Target, an HPt domain-containing protein from Zhongshania: MSQNNKHTPESIDAQLAELQKGYISKLSEKLQAIMVLWNTYTANKNDADELHKLYRAVHSVAGTSAMLNITEVHQICAEIELILLQMLNPEADEISDHTKLHQLFSQLQILRSNHDFKAMPINLNEHLS

Starting design, a 93-residue minibinder: SFEEFLEDFEEFLDEVTEKLKDDEKFKDFIKAGSLILKYLKKNPPKDVKSAKKKLGKFFYYEKKYFKKDFKDEELLKLAKEYEEENKEEIKKN

Folding the sequences together gives this model.
């Protein structure tokens, strides 16, 4: 008796689409958690542990969004991630310009407030060709 | 070869899974990567170069984060090209 999953496995495309829907349903909470981490970091901006927590959260969303074809979220999070990575490298002569980060997090908040994470269908043949 | 690229991708996902298996934030990332790998094994792309390029940004970001040296020299070249494109976008204010 096999009742945990259906006996007929769905196509890989269907499994990816289901994963995309599941991730999108959690995305508003994930983006809110990122905003909380950003606010905590700006309140304690010398704290390397908070910066690493923020980076890790943004990195996970940027990577997962890219794989699941959630392009607007990916693009904003990828820009944030690149700046945060530079901030984690103390030897880079990098101006940690919080103005750009505030702009990017504001864009992310607007996207979250709309509750419309327009994800393109995952069709790997078209996506990879 | 594309098979070598897939071996590198699989190695990458194995390392991500081992390092991040207890971190809930990466659960769907790992699942997505596993499904994409499974798809590419069953459905090799017609345009291998385009497929590698579209996946190159994943390798660029994850390589920097996990410090993984990949054997595929074309992938490393694609990751470097992506890095240069990102630097130009960041400089545009």
């Amino acid at each position: 008796m096999s009742q945990n999953n259906k006996h007929t496995p769905e196509s890989i495309d269907a499994q990816l689409a289901e994963l995309q829907k599941g991730y999108i349903s959690k995305l508003s909470e994930k983006l809110q958690a990122i905003m909380v981490l950003w606010n905590t970091y700006t309140a304690n901006k010398n704290d390397a542990d908070e910066l690493h927590k923020l980076y890790r959260a943004v990195h996970s969303v940027a990577g997962t969004s890219a794989m699941l074809n959630i392009t607007e979220v990916h693009q904003i999070c990828a820009e944030i991630e690149l700046i945060l990575l530079q901030m984690l490298n103390p030897e880079a002569d990098e101006i940690s310009d919080h103005t750009k980060l505030h702009q990017l997090f504001s864009q992310l908040q607007i996207l979250r407030s709309n509750h419309d994470f327009k994800a393109m269908p995952i069709n790997l043949n078209e996506h990879l060709s | 070869s594309f098979e070598e690229f897939l071996e590198d991708f699989e190695e990458f996902l194995d390392e991500v899974t081992e390092k991040l298996k207890d971190d809930e934030k990466f659960k769907d990332f790992i699942k997505a990567g596993s499904l994409i790998l499974k798809y590419l094994k069953k459905n090799p792309p017609k345009d291998v170069k385009s497929a590698k390029k579209k996946l190159g940004k994943f390798f660029y970001y994850e390589k920097k984060y996990f410090k993984k040296d990949f054997k595929d020299e074309e992938l490393l070249k694609l990751a470097k090209e992506y890095e240069e494109e990102n630097k130009e976008e960041i400089k545009k204010n």

The site is mostly helical. The binder's helix 2 lies against target I12, L16, L19 and Y23 and reaches G63, T64 and M67, while helix 3 meets target H59, A66 and the loop near L128. Binder D23 and D28 form salt bridges with target R56 and K26, respectively. All structures here are computed, and each binding outcome is judged from the modelled interface, with nothing measured.

Step 1 makes D28S and L35M in the starting design, and predicted binding is sharply reduced. Binder D28 had paired with target K26, and binder L35 had rested on target Q15 and L16. Serine cannot keep that salt bridge, but the variant has no reliable pose to show which change matters.

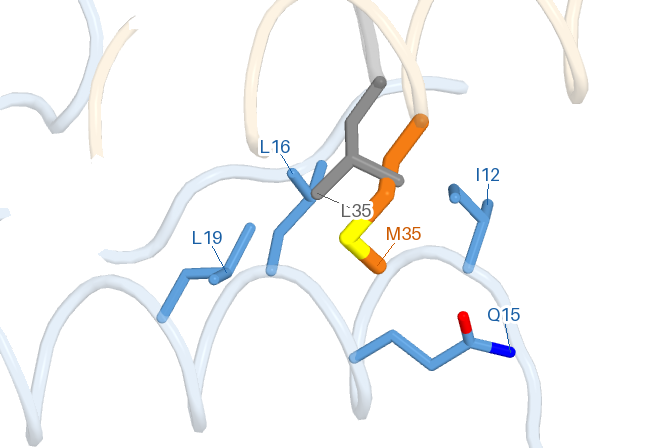
L35M near target I12, Q15, L16 and L19, with the old side chain gray, the new one orange and target residues blue. Each close-up shows one of several predicted models, with close polar atoms joined by dashes; the text counts only contacts that most of the models share.

Step 2 tries D28E, Y39N and A51F, which underperform badly in silico. The model cannot place this binder with confidence. Asparagine may be too small to cover target I12 and L124 as Y39 did, and phenylalanine adds bulk where A51 only grazed target L128.

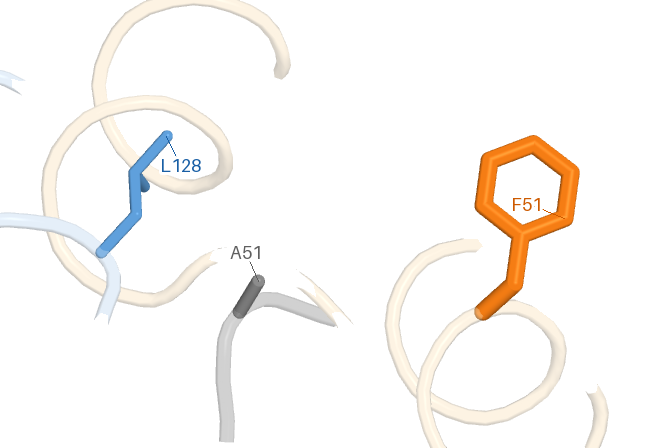
A51F near target L128, with the variant overlaid on the earlier pose.

In step 3, F29H, Y39W and K54D are predicted to destabilize the complex severely. The original side chains lay against target G63, T64 and M67 (F29), I12 and L124 (Y39), and H127 (K54). With no trustworthy pose, the loss cannot be divided among two ring changes and a charge reversal.

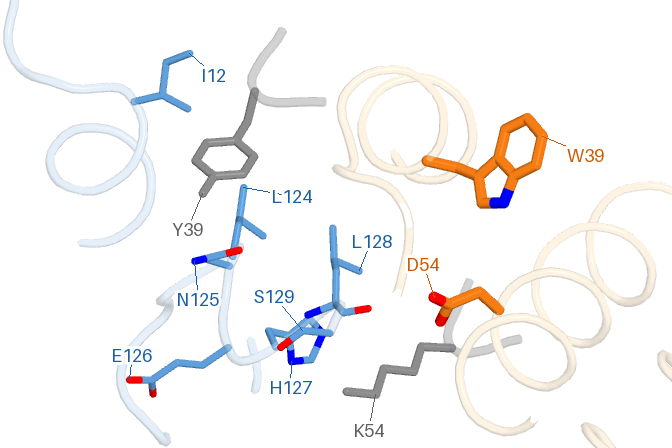
Y39W and K54D, overlaid on the earlier pose, near target I12 and L124 through S129.

Step 4 introduces F29Q and N86L, and predicted binding is greatly improved. Q29 keeps the phenylalanine's contact with target G63 and T64 but leaves M67. On helix 4, where N86 had no lasting contact, leucine settles onto target A78 and L82, plausibly burying a nonpolar patch. Binder K54 also gains a hydrogen bond to target N69, and the Y61 backbone gains one to target H59. Neither substitution is tested alone, and both carry forward in the best design so far.

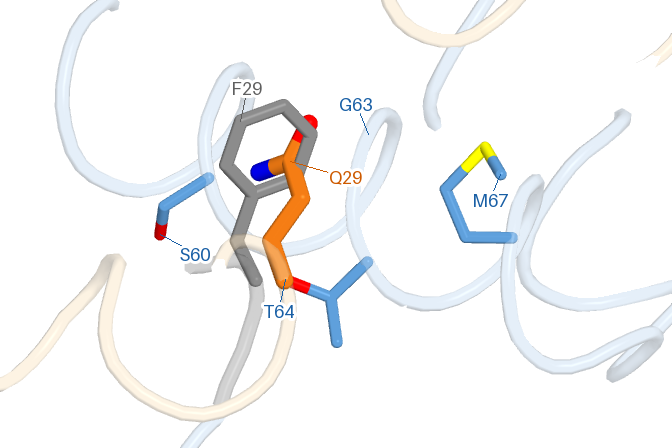
F29Q beside target S60, G63, T64 and M67.

L20M and P45V, in step 5, are predicted to be tolerated, leaving binding about level. The old residues only brushed target R56 and L128, respectively, and the new ones make no persistent contact, so both positions appear peripheral. Neither is kept.

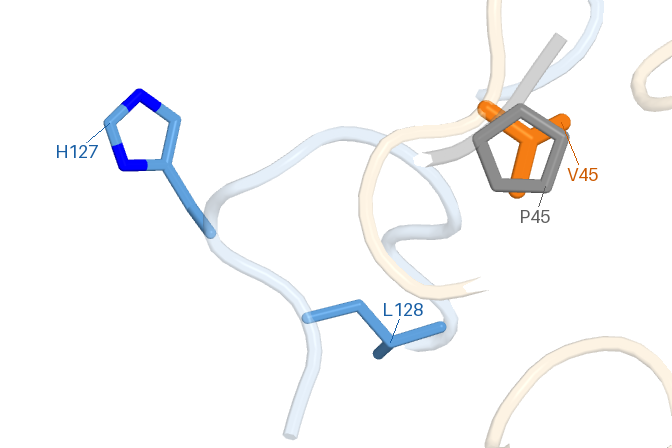
P45V near target H127 and L128.

Step 6 combines A32K, Y39F and D47Y, predicted to be highly damaging. No dependable pose emerges. Binder A32 sat close to target L16, L19, M67 and L68, a greasy setting likely to resist a long, charged lysine. Y39F also removes the hydroxyl from a residue that hydrogen-bonded to target N125, while D47 had only skimmed target L128.

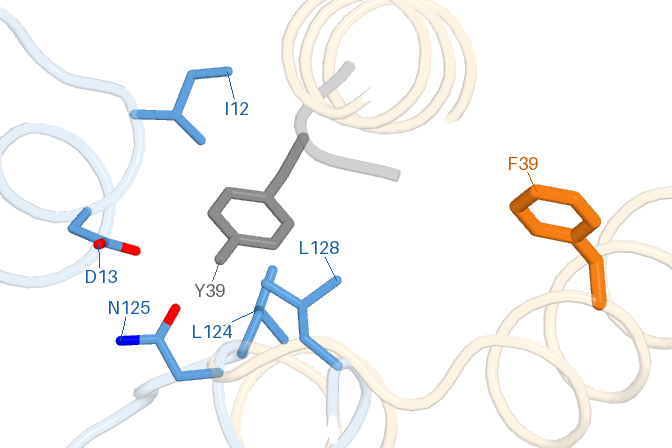
Y39F, overlaid on the earlier pose, near target I12, L124 and N125.

With F26Y and N93F, step 7 underperforms the best design so far by a wide margin in silico. Binder F26 touched target R56, H59 and S60, whereas tyrosine retains only S60. F93 finds target Q75, but the pose shifts and binder D23 loses its salt bridge to target R56. The added hydroxyl may fit poorly at position 26.

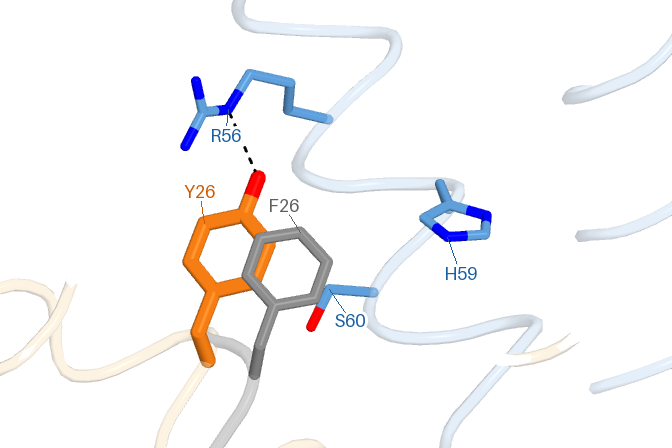
F26Y beside target R56, H59 and S60.

Step 8 makes A51H and E89N, and predicted binding is essentially unchanged. Unlike alanine, H51 reaches target L124 and hydrogen-bonds to its backbone, while position 89 stays at the fringe near target Q75. Elsewhere, binder Y61 loses its hydrogen bond to target H74 and binder K64 its salt bridge to target E81, so gains and losses may cancel. The pair is dropped.

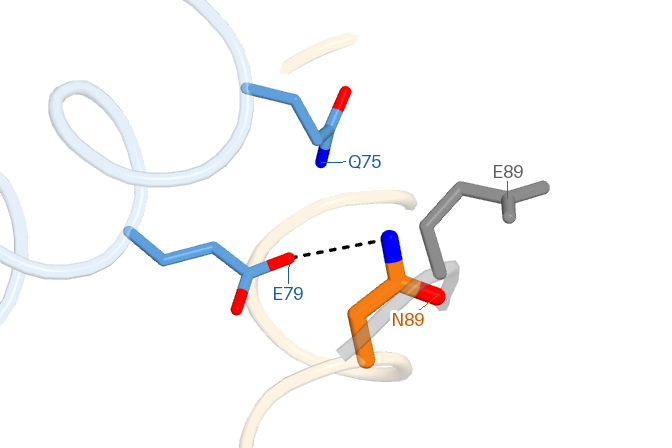
E89N near target Q75 and E79, with the old binder overlaid on the new pose.

For step 9, F26Y, D28E and L86N are predicted to destabilize the complex strongly. E28 preserves the aspartate's contacts, including the salt bridge to target K26. Y26 again loses target R56, as does binder D23, and returning to N86 loosens the packing on target A78 and L82. This is consistent with a useful leucine at 86, without isolating it.

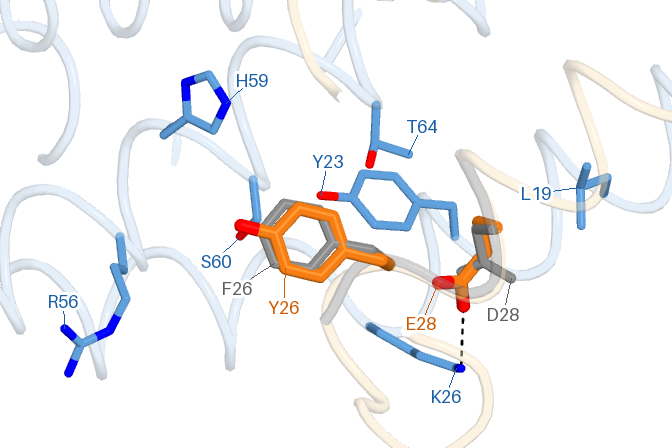
D28E and F26Y near target L19, Y23, K26, R56, H59 and S60.

Predicted binding is much reduced in step 10 by F26I, K31T and I90L. T31 still meets target L19, and L90 still meets target E79. The clearest local change is at 26, where isoleucine only grazes target S60, suggesting that a branched side chain cannot replace the broad phenyl face.

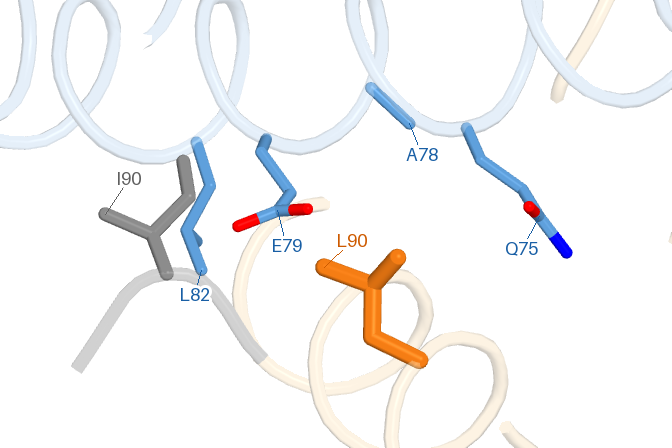
I90L near target Q75, A78, E79 and L82, with the old binder overlaid on the new pose.

Step 11 brings D23Y, Y39L and Y65W, and the variant falls far behind in silico. Y23 on the binder cannot form the salt bridge to target R56. L39 covers target I12 and L124 but gives up the hydrogen bond to N125, and W65 hardly reaches target H59, where tyrosine had leaned on both H59 and R56. Any of these losses could contribute.

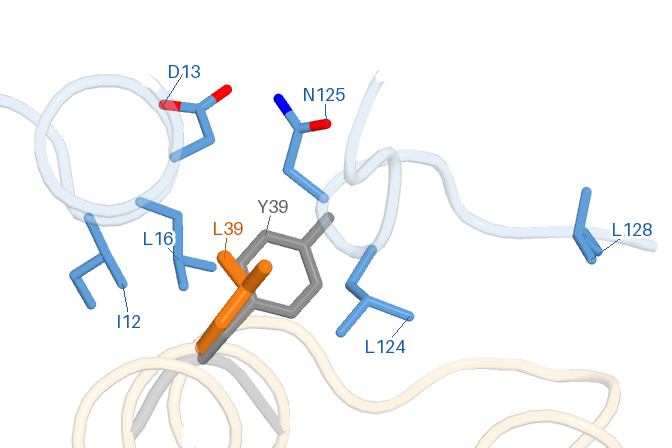
Y39L near target I12, L16, L124 and N125.

In step 12, K25M, L35I and F58V are predicted to be very damaging. M25 removes a positive charge beside target R56 and adds contact with A57 and S60, while I35 and V58 keep their predecessors' partners, target Q15 and L16, and M67. The contacts do not readily explain the result, though isoleucine and valine both branch near the backbone and tend to suit helices less well.

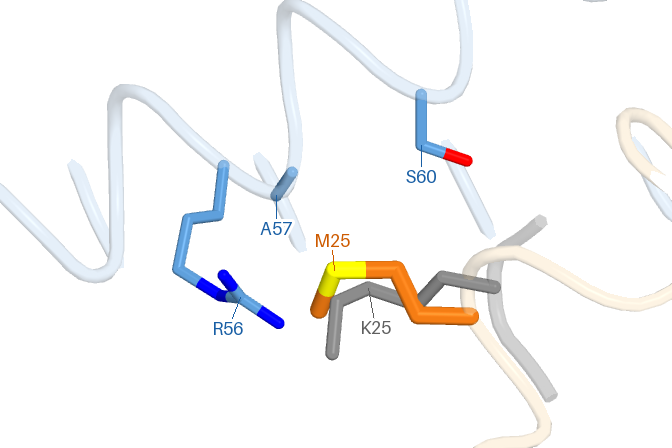
K25M beside target R56, A57 and S60.

Y61I and Y65S make up step 13, and predicted binding is heavily reduced. Binder Y61 had spanned target H59, A62, G63 and A66 and hydrogen-bonded to H74. Isoleucine holds on to H59 alone, and S65 loses the tyrosine's packing on target R56 and H59. The pose shifts, probably because helix 3 has lost two broad supports.

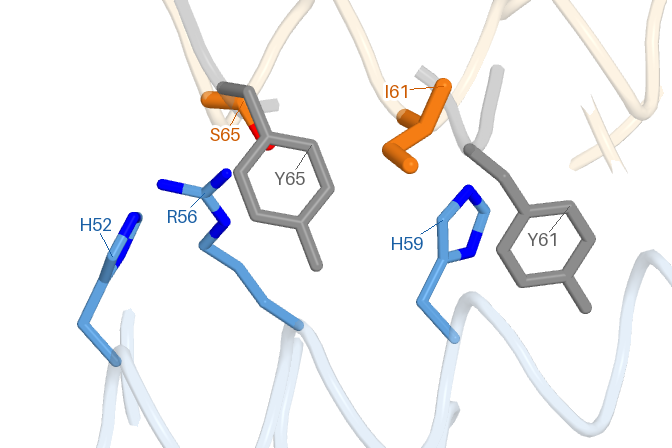
Y61I and Y65S near target H52, R56 and H59, with the old binder overlaid on the new pose.

Step 14 pairs Y39F with F58H and underperforms markedly in silico. F39 still packs on target I12 and L124 but cannot make the side-chain hydrogen bond to N125. H58 leaves target M67 and just brushes A66, perhaps because a smaller, polar ring is a poorer partner for methionine.

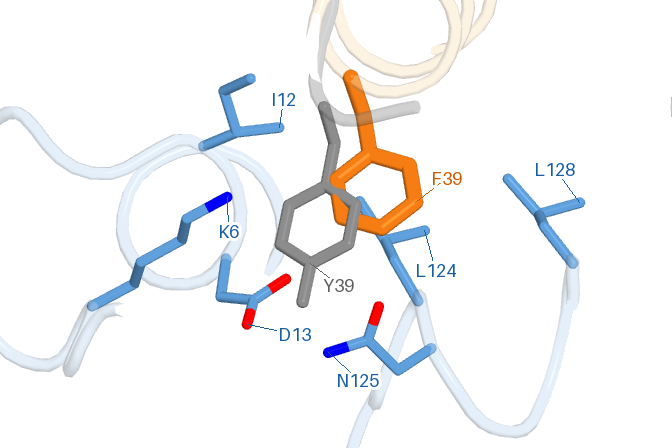
Y39F near target I12, L124, N125 and L128.

D23N and K54N, in step 15, are predicted to destabilize the complex, though less drastically. Neutral N23 loses the salt bridge to target R56, which suggests that charge matters here as well as shape. The shorter N54 reaches neither target M67 nor N69, both of which lysine had contacted.

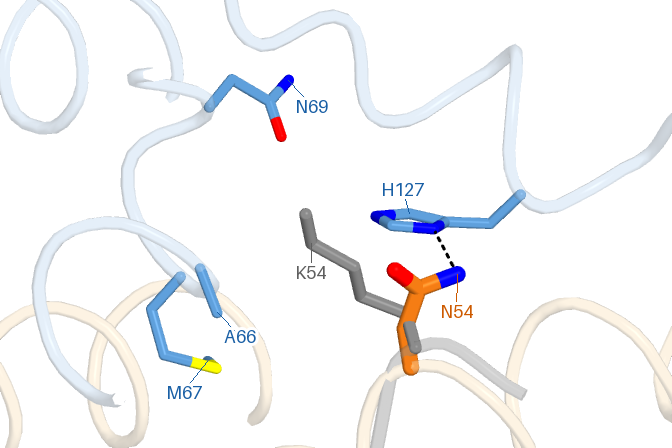
K54N near target A66, M67, N69 and H127.

Step 16 applies Q29R, A32G and S50D, and predicted binding is reduced steeply. The model offers no convincing placement. Arginine may be too large for the spot against target G63 and T64, and glycine at 32 may weaken helix 2. Binder S50 had no regular target partner.

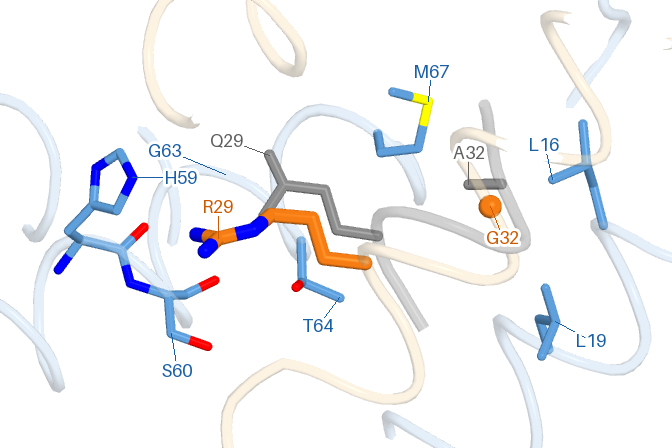
Q29R and A32G near target L16, L19, G63, T64 and M67.

In step 17, K46N, A51H and I90K are predicted to do substantial damage. N46 loses only a faint touch on target H127 and L128, and H51, tolerated in step 8, now meets target H127. K90 abandons the isoleucine's packing on target E79, and binder L86 slips off target A78, pointing tentatively to poorer seating of helix 4.

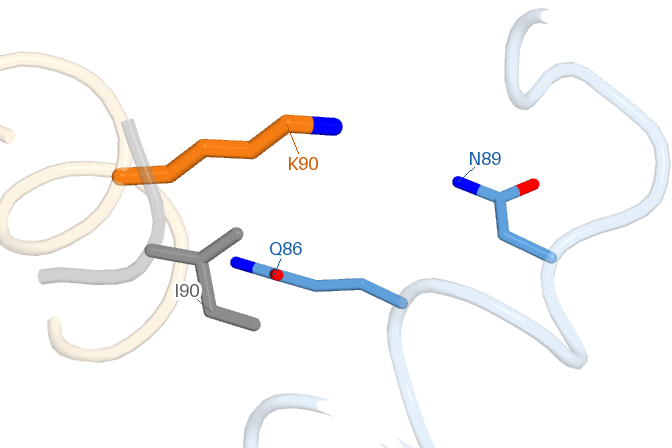
I90K near target Q86 and N89, with the old binder overlaid on the new pose.

Step 18 makes L40Y, Y82F and N93Q, and the variant outperforms the best design so far in silico. Y40 reaches target L124 and Q93 hydrogen-bonds to target Q75, where neither predecessor held a contact, so longer side chains may be extending the interface at both edges. F82 gives up the tyrosine's hydrogen bond to target H74. Binder Q29 gains one to target T64, and binder K54 moves from target N69 to L124. The credit cannot be split, and all three carry forward.

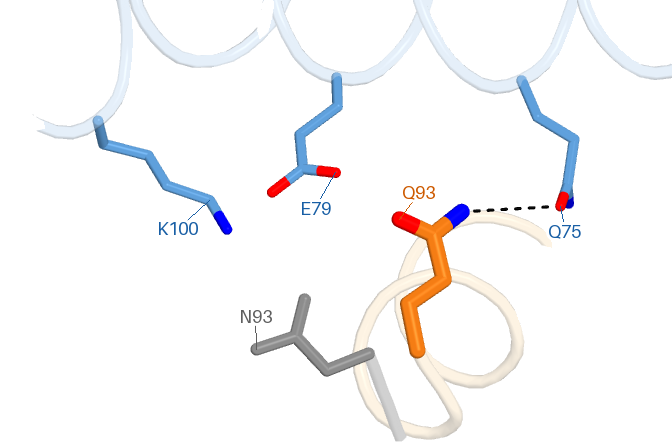
N93Q near target Q75, E79 and K100.

Step 19 tries Q29S, A51H and K54W on this new background, and they are predicted to destabilize the complex greatly. The pose becomes uncertain. Serine may be too short to engage target G63 and T64 as glutamine did, and tryptophan cannot keep the salt bridge between binder K54 and target E126.

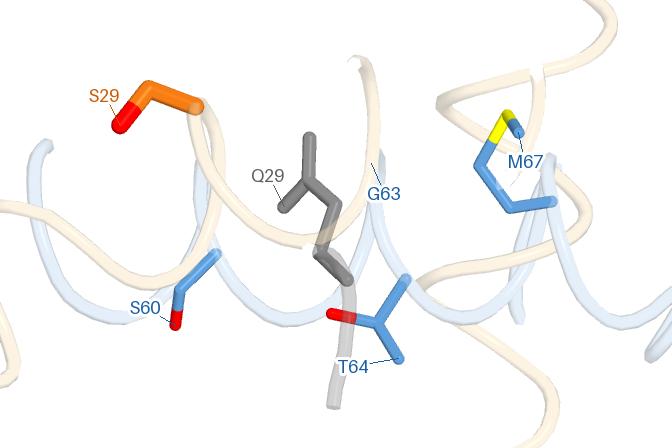
Q29S, overlaid on the earlier pose, near target S60, G63, T64 and M67.

The best design overall comes from step 18 and carries F29Q, L40Y, Y82F, N86L and N93Q. It has a confidently modelled interface and far outperforms the start in silico.

Final sequence: SFEEFLEDFEEFLDEVTEKLKDDEKFKDQIKAGSLILKYYKKNPPKDVKSAKKKLGKFFYYEKKYFKKDFKDEELLKLAKEFEEELKEEIKKQ

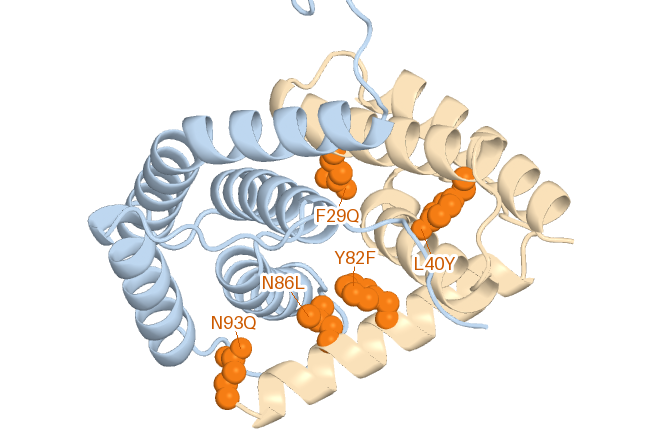
The final complex, with the target pale blue, the binder pale orange and side chains that differ from the start as orange spheres.

The predictions favor a binder with aromatic supports: F26 on target R56, H59 and S60; Y39 and Y40 on target L124; F58 on target M67; and Y61 and Y65 around target H59. They favor glutamine at 29 against target G63 and T64, a small alanine at 32, and leucine at 35 on target Q15 and L16. Complementary charges line the edges, with binder D23, D28 and K54 facing target R56, K26 and E126. Helix 4 adds nonpolar L86 and I90 along target A78 and E79, followed by polar Q93 at target Q75.

Since substitutions always come in groups, the cautions are inferences. The predictions argue against replacing F26 or Y39, even with similar rings, shrinking the aromatics of helix 3, neutralizing the salt bridges, or putting long, charged side chains at 29, 32 or 90. Binder positions 20, 45, 51 and 89 appear more forgiving.